Tuning a nanobody against an HPr domain

The nanobody in this example covers a patch on an HPr domain-containing protein from Alphaproteobacteria. The patch consists of a largely nonpolar, methionine-bearing helix face, bordered by a strand and several loops.

The target sequence is: MPKAYLKIDNQRGLHALATAKFVKIASNYDIEVTVSKDGQTVSGISIMGLLMLAAMPGDKIVLETTGTQAIEGLNALSDLIKKKFEEL

The starting nanobody sequence is: EVQLVESGGGLVQPGGSLTLSCAASGFTFSSFPMAWYRQAPGKKRELVAGIGSDGSTYYMDSVKGRFTISRDNAKNSVYLQMNSLRAEDTAVYYCAALDVSRGAFPYWGQGTLVTVSS

In silico complex, binder last:
Amino acid sequence: MPKAYLKIDNQRGLHALATAKFVKIASNYDIEVTVSKDGQTVSGISIMGLLMLAAMPGDKIVLETTGTQAIEGLNALSDLIKKKFEEL
Amino acid sequence: EVQLVESGGGLVQPGGSLTLSCAASGFTFSSFPMAWYRQAPGKKRELVAGIGSDGSTYYMDSVKGRFTISRDNAKNSVYLQMNSLRAEDTAVYYCAALDVSRGAFPYWGQGTLVTVSS
């Protein structure tokens, strides 16, 4: 199962808009995705779950994908985070 | 001044039930998603359950099926019904309000102790 170790570097962290972008991209792939922070894991397709992680700038998260497009989905979501959720 | 005040904690036997309450004041309660966190001795604070301003709920796997989060916007209150309690549920339980624009919990209560023991 592919994993990505990432840091939240966008100015407002994993807030409502960032979370919505994440879920939208995840929905484009035939995958299951989880996001973990500080040992707690939430579904990466749950807006409420992602918000409740309260990931702030500087926080480290782990993405894990499974499914027929696990690698493609992981790469797309990793790219979103590396581009700071397309924020400045 | 923002306040979140938890109540309802106590000593309960394994398999028992408890209802926690959190009374909120000093902010527009109905606009904030709310969460319950807990902290056991020697452990980091962990998420238990959350509830959106629209009433949608989220549960961590460790409590799913046993705990129910709810809110009453008219009373500015959030609740946690805890059933089938286990020793590992022993912790101080905290109510928190989520600022979705910041992705953070700026407001926390003082906590209420739940002890599950024979």

All structures here are computer models, and every effect on binding is predicted from them rather than measured.

At the start, binder Y37, L47, L98 and F105 gather around M52 of the target helix. Binder Y58, in CDR2, lies across target V42, S46, M48 and G49. The nanobody framework meets the target strand at Q40, and binder V100, in CDR3, forms a backbone hydrogen bond with target A16. Each variant introduces mutations into the running best, which is initially this design.

For the I51F/L98Y variant, the predicted binding affinity declines sharply. Binder I51 only grazes target M48 and M52, whereas binder L98 rests against target L51 and M52. The variant cannot be placed reliably on the target, so its contacts are unknown. Either aromatic ring may be too bulky for its site. The starting design is retained.

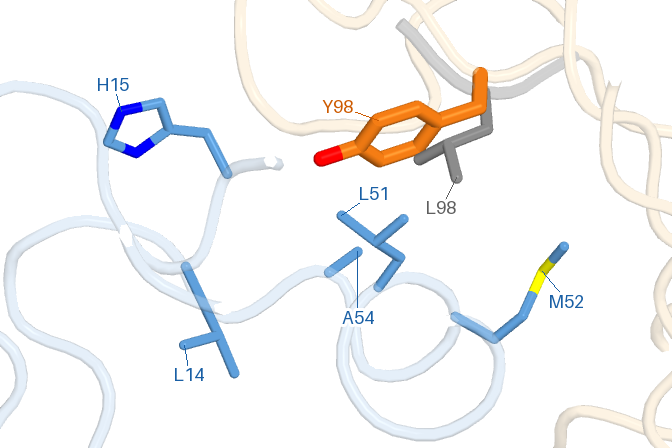
L98Y is overlaid on the earlier pose, with the old side chain gray, the new one orange and target L14, H15, L51, M52 and A54 blue. The close-ups each come from a single predicted structure, whose polar contacts are dashed; a bond that most other predictions lack is treated as absent in the text.

Predicted affinity following F32Y/F105Y turns out higher. Binder position 32 makes no lasting contact with either side chain. At position 105, tyrosine keeps the packing against target M52 and A54 and adds a hydrogen bond to the M52 backbone. The added hydroxyl is a plausible source of the gain, although the two mutations are not separated. Both are carried forward.

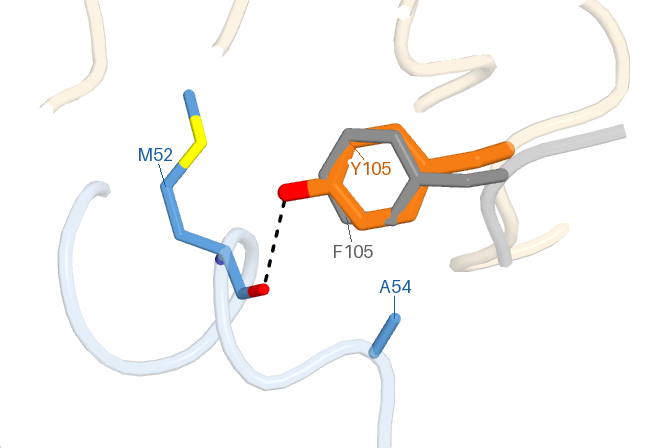
F105Y is shown beside target M52 and A54.

Modelled affinity for the target after A35I/G52V is reduced. Binder A35 and G52 lie just within reach of target M52 and M48, respectively, and their replacement leaves no trustworthy model of the complex. Branched side chains may crowd the helix, or valine may restrict a backbone that needs glycine's flexibility. Neither mutation is kept.

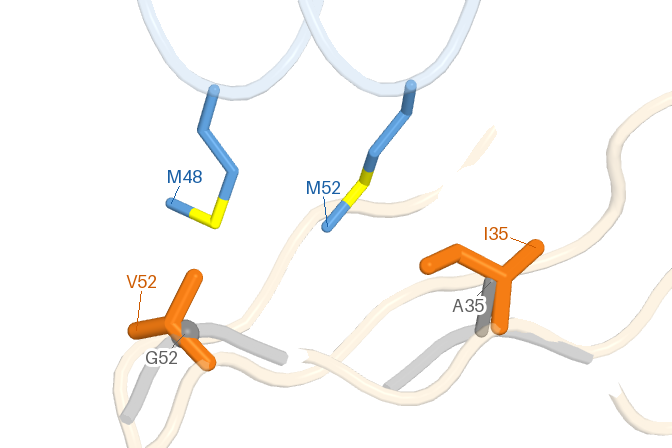
G52V and A35I are shown with target M48 and M52.

The next change to the binder is A35G/Y105R, and the predicted outcome is essentially no change. Glycine brushes target M52 as alanine does. Arginine gives up the tyrosine's contacts with target M52 and A54 and lies against target M56. Elsewhere, binder Y37 gains packing with target M52, binder K44 reaches target D38, and binder A104 forms a backbone hydrogen bond with target R12. Gains and losses may cancel, and the running best stands.

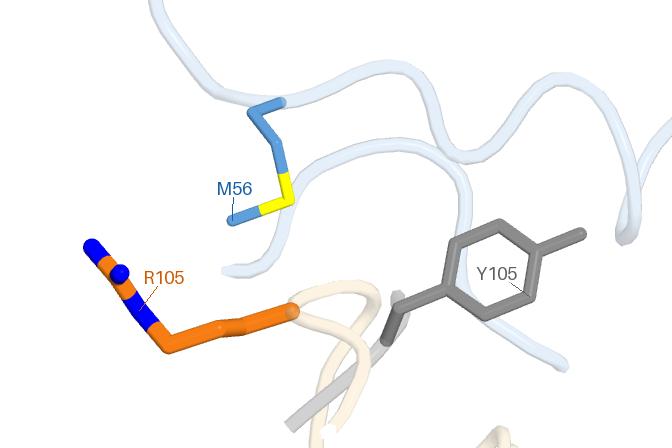
Y105R is shown near target M56, with the old binder overlaid on the new pose.

For the Y58L/G103D variant, the computed affinity improves. Leucine loses the tyrosine's broad packing and its hydrogen bond to the backbone of target S43, while aspartate settles against target R12, where a negative charge should be welcome. Binder A35 and D99 gain packing with target M52 and L51, respectively, and binder A104 bonds to the backbone of target R12. Binder V100 and Y105 lose their hydrogen bonds, and binder M60 leaves target V42. This redistribution suggests that the nanobody sits somewhat differently. The pair joins the running best.

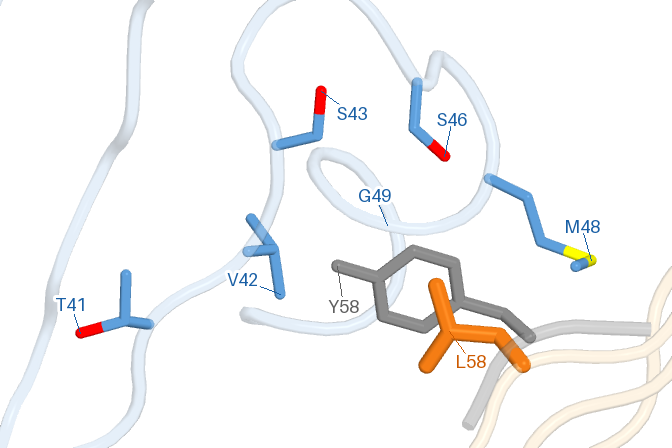
Y58L is shown with target T41, V42, S43, S46, M48 and G49.

Binding affinity following I51L/Y105F is predicted to be lower. Both side chains at binder position 51 skim target M48 and M52, and both rings at position 105 lie against target M56, the tyrosine's partner in the running best. The contacts do not explain the decline, and the variant is set aside.

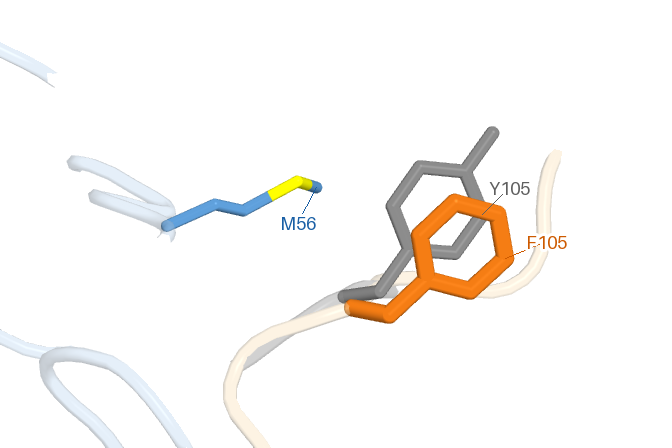
Y105F is shown next to target M56.

Expected affinity after L58F is reduced. Binder L58 touches the target only lightly, whereas phenylalanine packs against target V42, M48, G49 and M52. More contact is therefore not necessarily better. The ring may hold the nanobody in a position that suits the rest of the interface less well. Leucine stays.

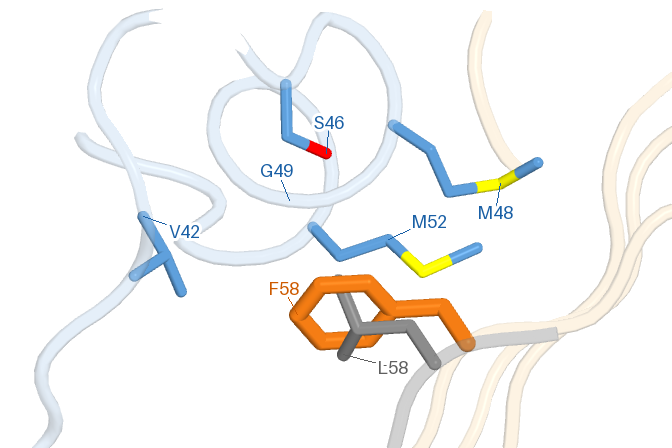
L58F is shown among target V42, S46, M48, G49 and M52.

The binder next receives D103S/A104K, and the predicted outcome is a steep decline. In the running best, D103 lies against target R12, while binder A104 bonds to the backbone of that arginine and fits against target G13, L14 and H15. Neither replacement holds a steady contact. New contacts from binder D99 to target A16 and from binder R102 to target R12 apparently fail to compensate. Removing an acid and adding a long, positive side chain probably suits this arginine-bearing loop poorly, and the pair is dropped.

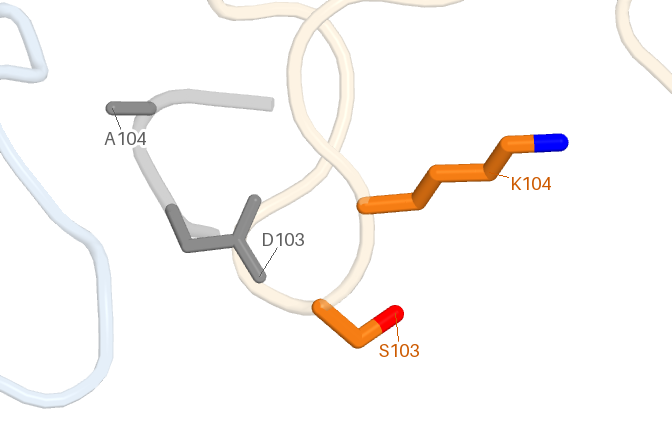
A104K and D103S are shown with the old binder overlaid on the new pose and no target residue close enough to draw.

For the L58I/L98S variant, the modelled affinity falls sharply. No dependable pose emerges, so only the old contacts offer guidance. Small, polar serine would be a poor substitute for leucine against target L51 and M52, but the altered branching at binder position 58 could also contribute. Both leucines are retained.

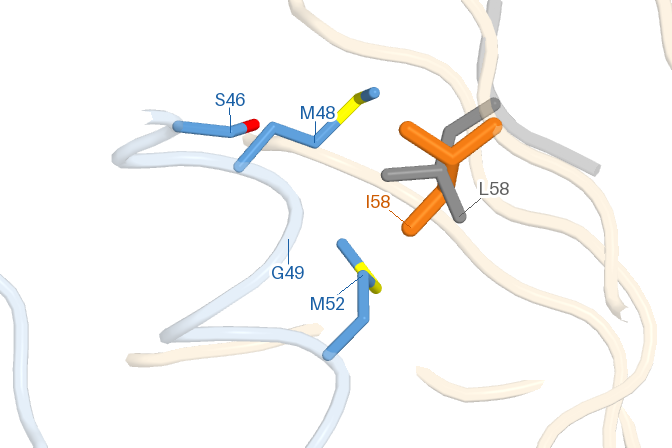
L58I is shown with target S46, M48, G49 and M52.

Predicted affinity following M34I/T57L turns out about the same. Before and after mutation, binder position 34 makes only glancing contact with target M52, as binder position 57 does with target M48. These exchanges seem to matter little to the interface, and they are not carried forward.

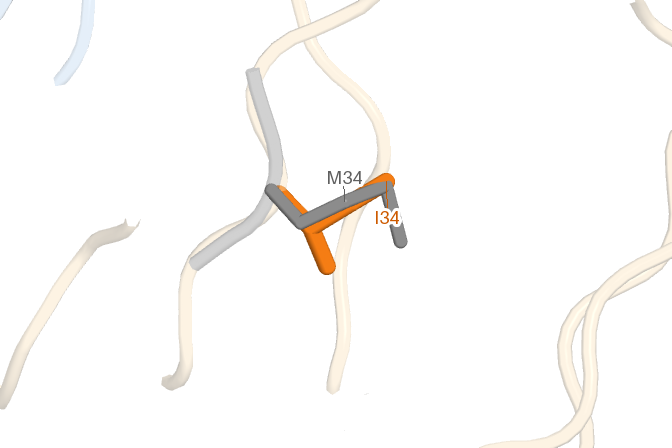
M34I is shown with no target residue near enough to draw.

Computed affinity after Y105T is improved. Threonine rests against target M56 just as tyrosine does, so this contact does not require a ring. A compact side chain may let CDR3 settle more comfortably, although the contacts alone do not reveal the cause. T105 becomes part of the running best.

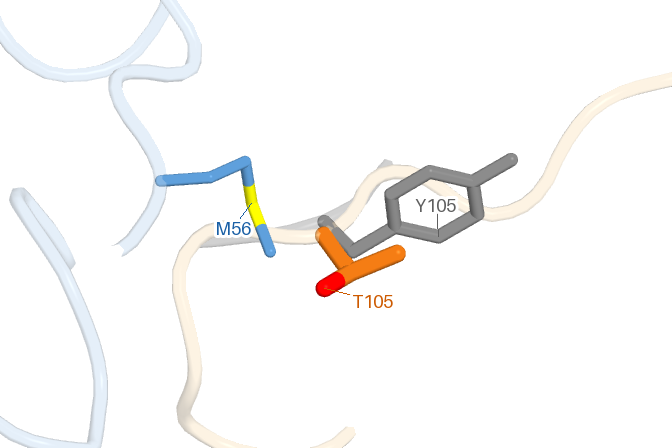
Y105T is shown beside target M56.

The next mutation is T57M, and the expected outcome is no appreciable change. Methionine, like threonine, scarcely reaches target M48. A longer nonpolar side chain appears to find no useful packing here, and binder T57 remains.

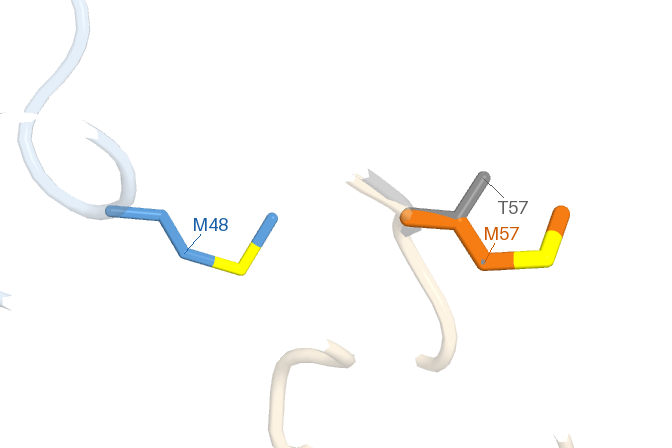
T57M is shown near target M48.

For the T57L/L58V variant, the predicted affinity declines steeply. Binder position 57 loses its faint contact with target M48. Valine presses against target M48 and M52, which L58 only brushes, and binder P33 also gains contact with target M48. Because T57L is tolerated alongside M34I, suspicion falls mainly on L58V. Its shorter, beta-branched side chain may draw the nanobody into a less favorable fit. The running best is unchanged.

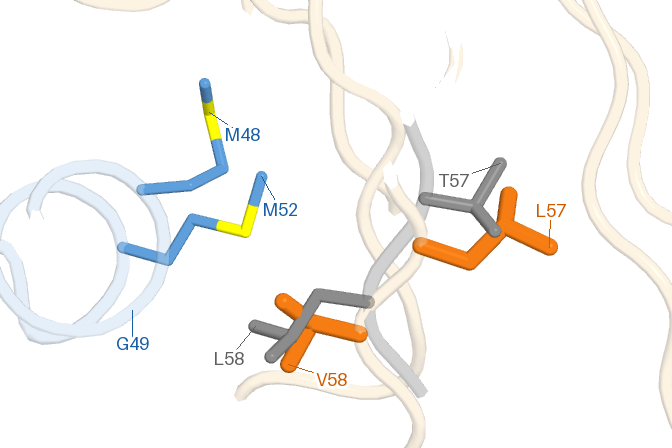
L58V and T57L are shown with target M48, G49 and M52.

Modelled affinity following D103G turns out lower. Aspartate packs against target R12, whereas glycine makes only marginal contact with target R12 and H15. This single reversion shows that D103 contributes in its own right, probably through packing and charge complementarity, and perhaps by making the loop less flexible. The aspartate is kept.

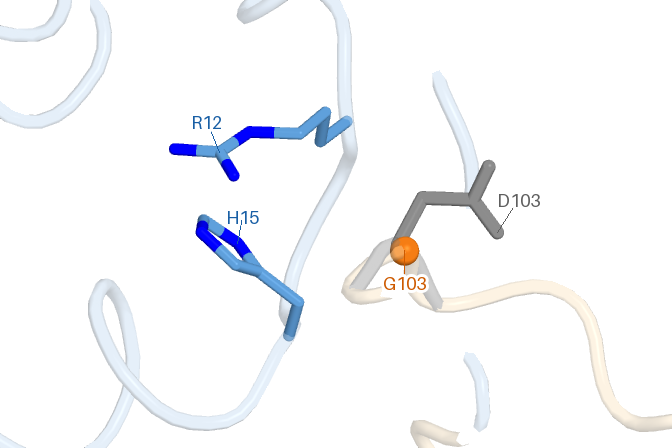
D103G is shown with target R12 and H15.

Predicted affinity after S56T/L98P is greatly reduced. Binder position 56 grazes target M48 with either side chain. Proline at position 98 still meets target M52 but loses target L51, and it may also distort the base of CDR3. L98P is thus the likelier cause, though it is not tested alone. Neither mutation is adopted.

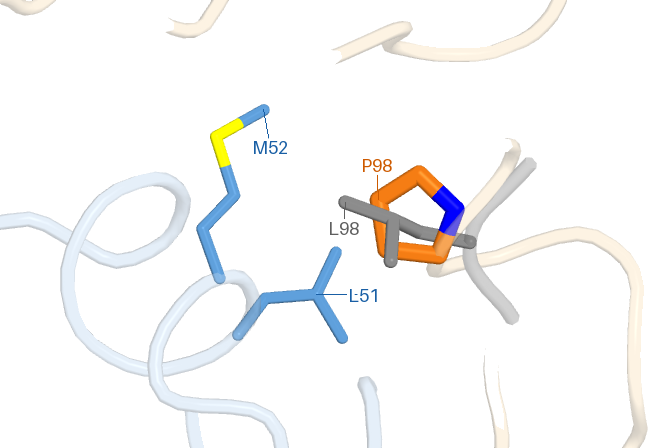
L98P is shown beside target L51 and M52.

The binder is then given G50W, and the computed outcome is a large decline. Binder G50 is in light contact with target M48 and M52, and the tryptophan variant yields no credible placement. There is probably too little room for so large a ring, and glycine stays.

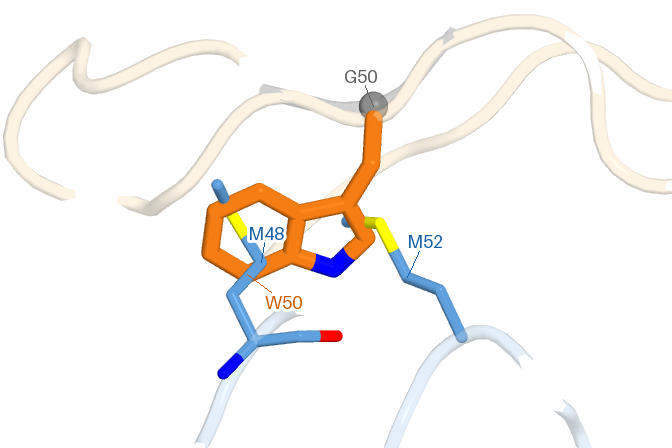
G50W is overlaid on the earlier pose, near target M48 and M52.

The best design overall carries F32Y/Y58L/G103D/Y105T relative to the start. It is predicted to bind far better than the starting nanobody, and its interface is modelled with confidence.

Its sequence is: EVQLVESGGGLVQPGGSLTLSCAASGFTFSSYPMAWYRQAPGKKRELVAGIGSDGSTLYMDSVKGRFTISRDNAKNSVYLQMNSLRAEDTAVYYCAALDVSRDATPYWGQGTLVTVSS

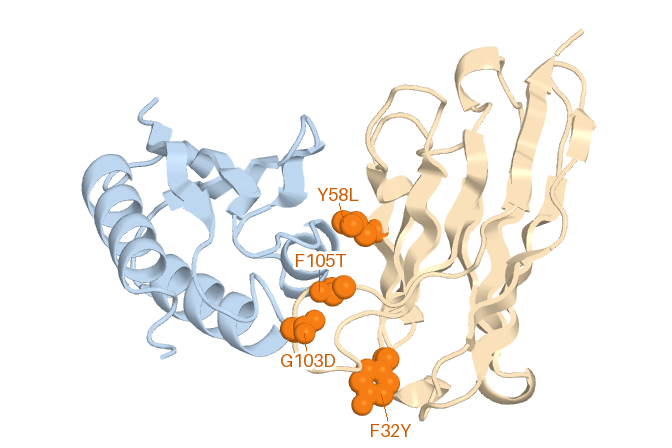
The final complex is shown with the target pale blue, the binder pale orange and the side chains that differ from the start as orange spheres.

Taken together, the predictions favor a binder that covers target L51 and M52 with nonpolar side chains of modest size, supplied here by binder P33, A35, L47 and L98. Polar contacts surround this core. Binder Y37 and D99 form hydrogen bonds to the backbones of target M52 and A16, respectively, the backbone of binder L47 bonds to target Q40, and binder K44 forms a salt bridge with target D38. At the target loop around R12, the models favor an acidic residue at binder position 103 and a small one at 104, whose backbone can pair with the target's. They also prefer threonine to tyrosine at binder position 105, against target M56, and a lightly touching leucine at binder position 58.

The same predictions argue against a bulky residue at binder position 50, phenylalanine at 58 and glycine at 103. With less certainty, because the mutations come in pairs, they discourage enlarging binder A35 and G52, replacing binder I51 or L98, beta-branching at 58 and lysine at 104. Longer nonpolar side chains at binder position 57 offer no predicted benefit.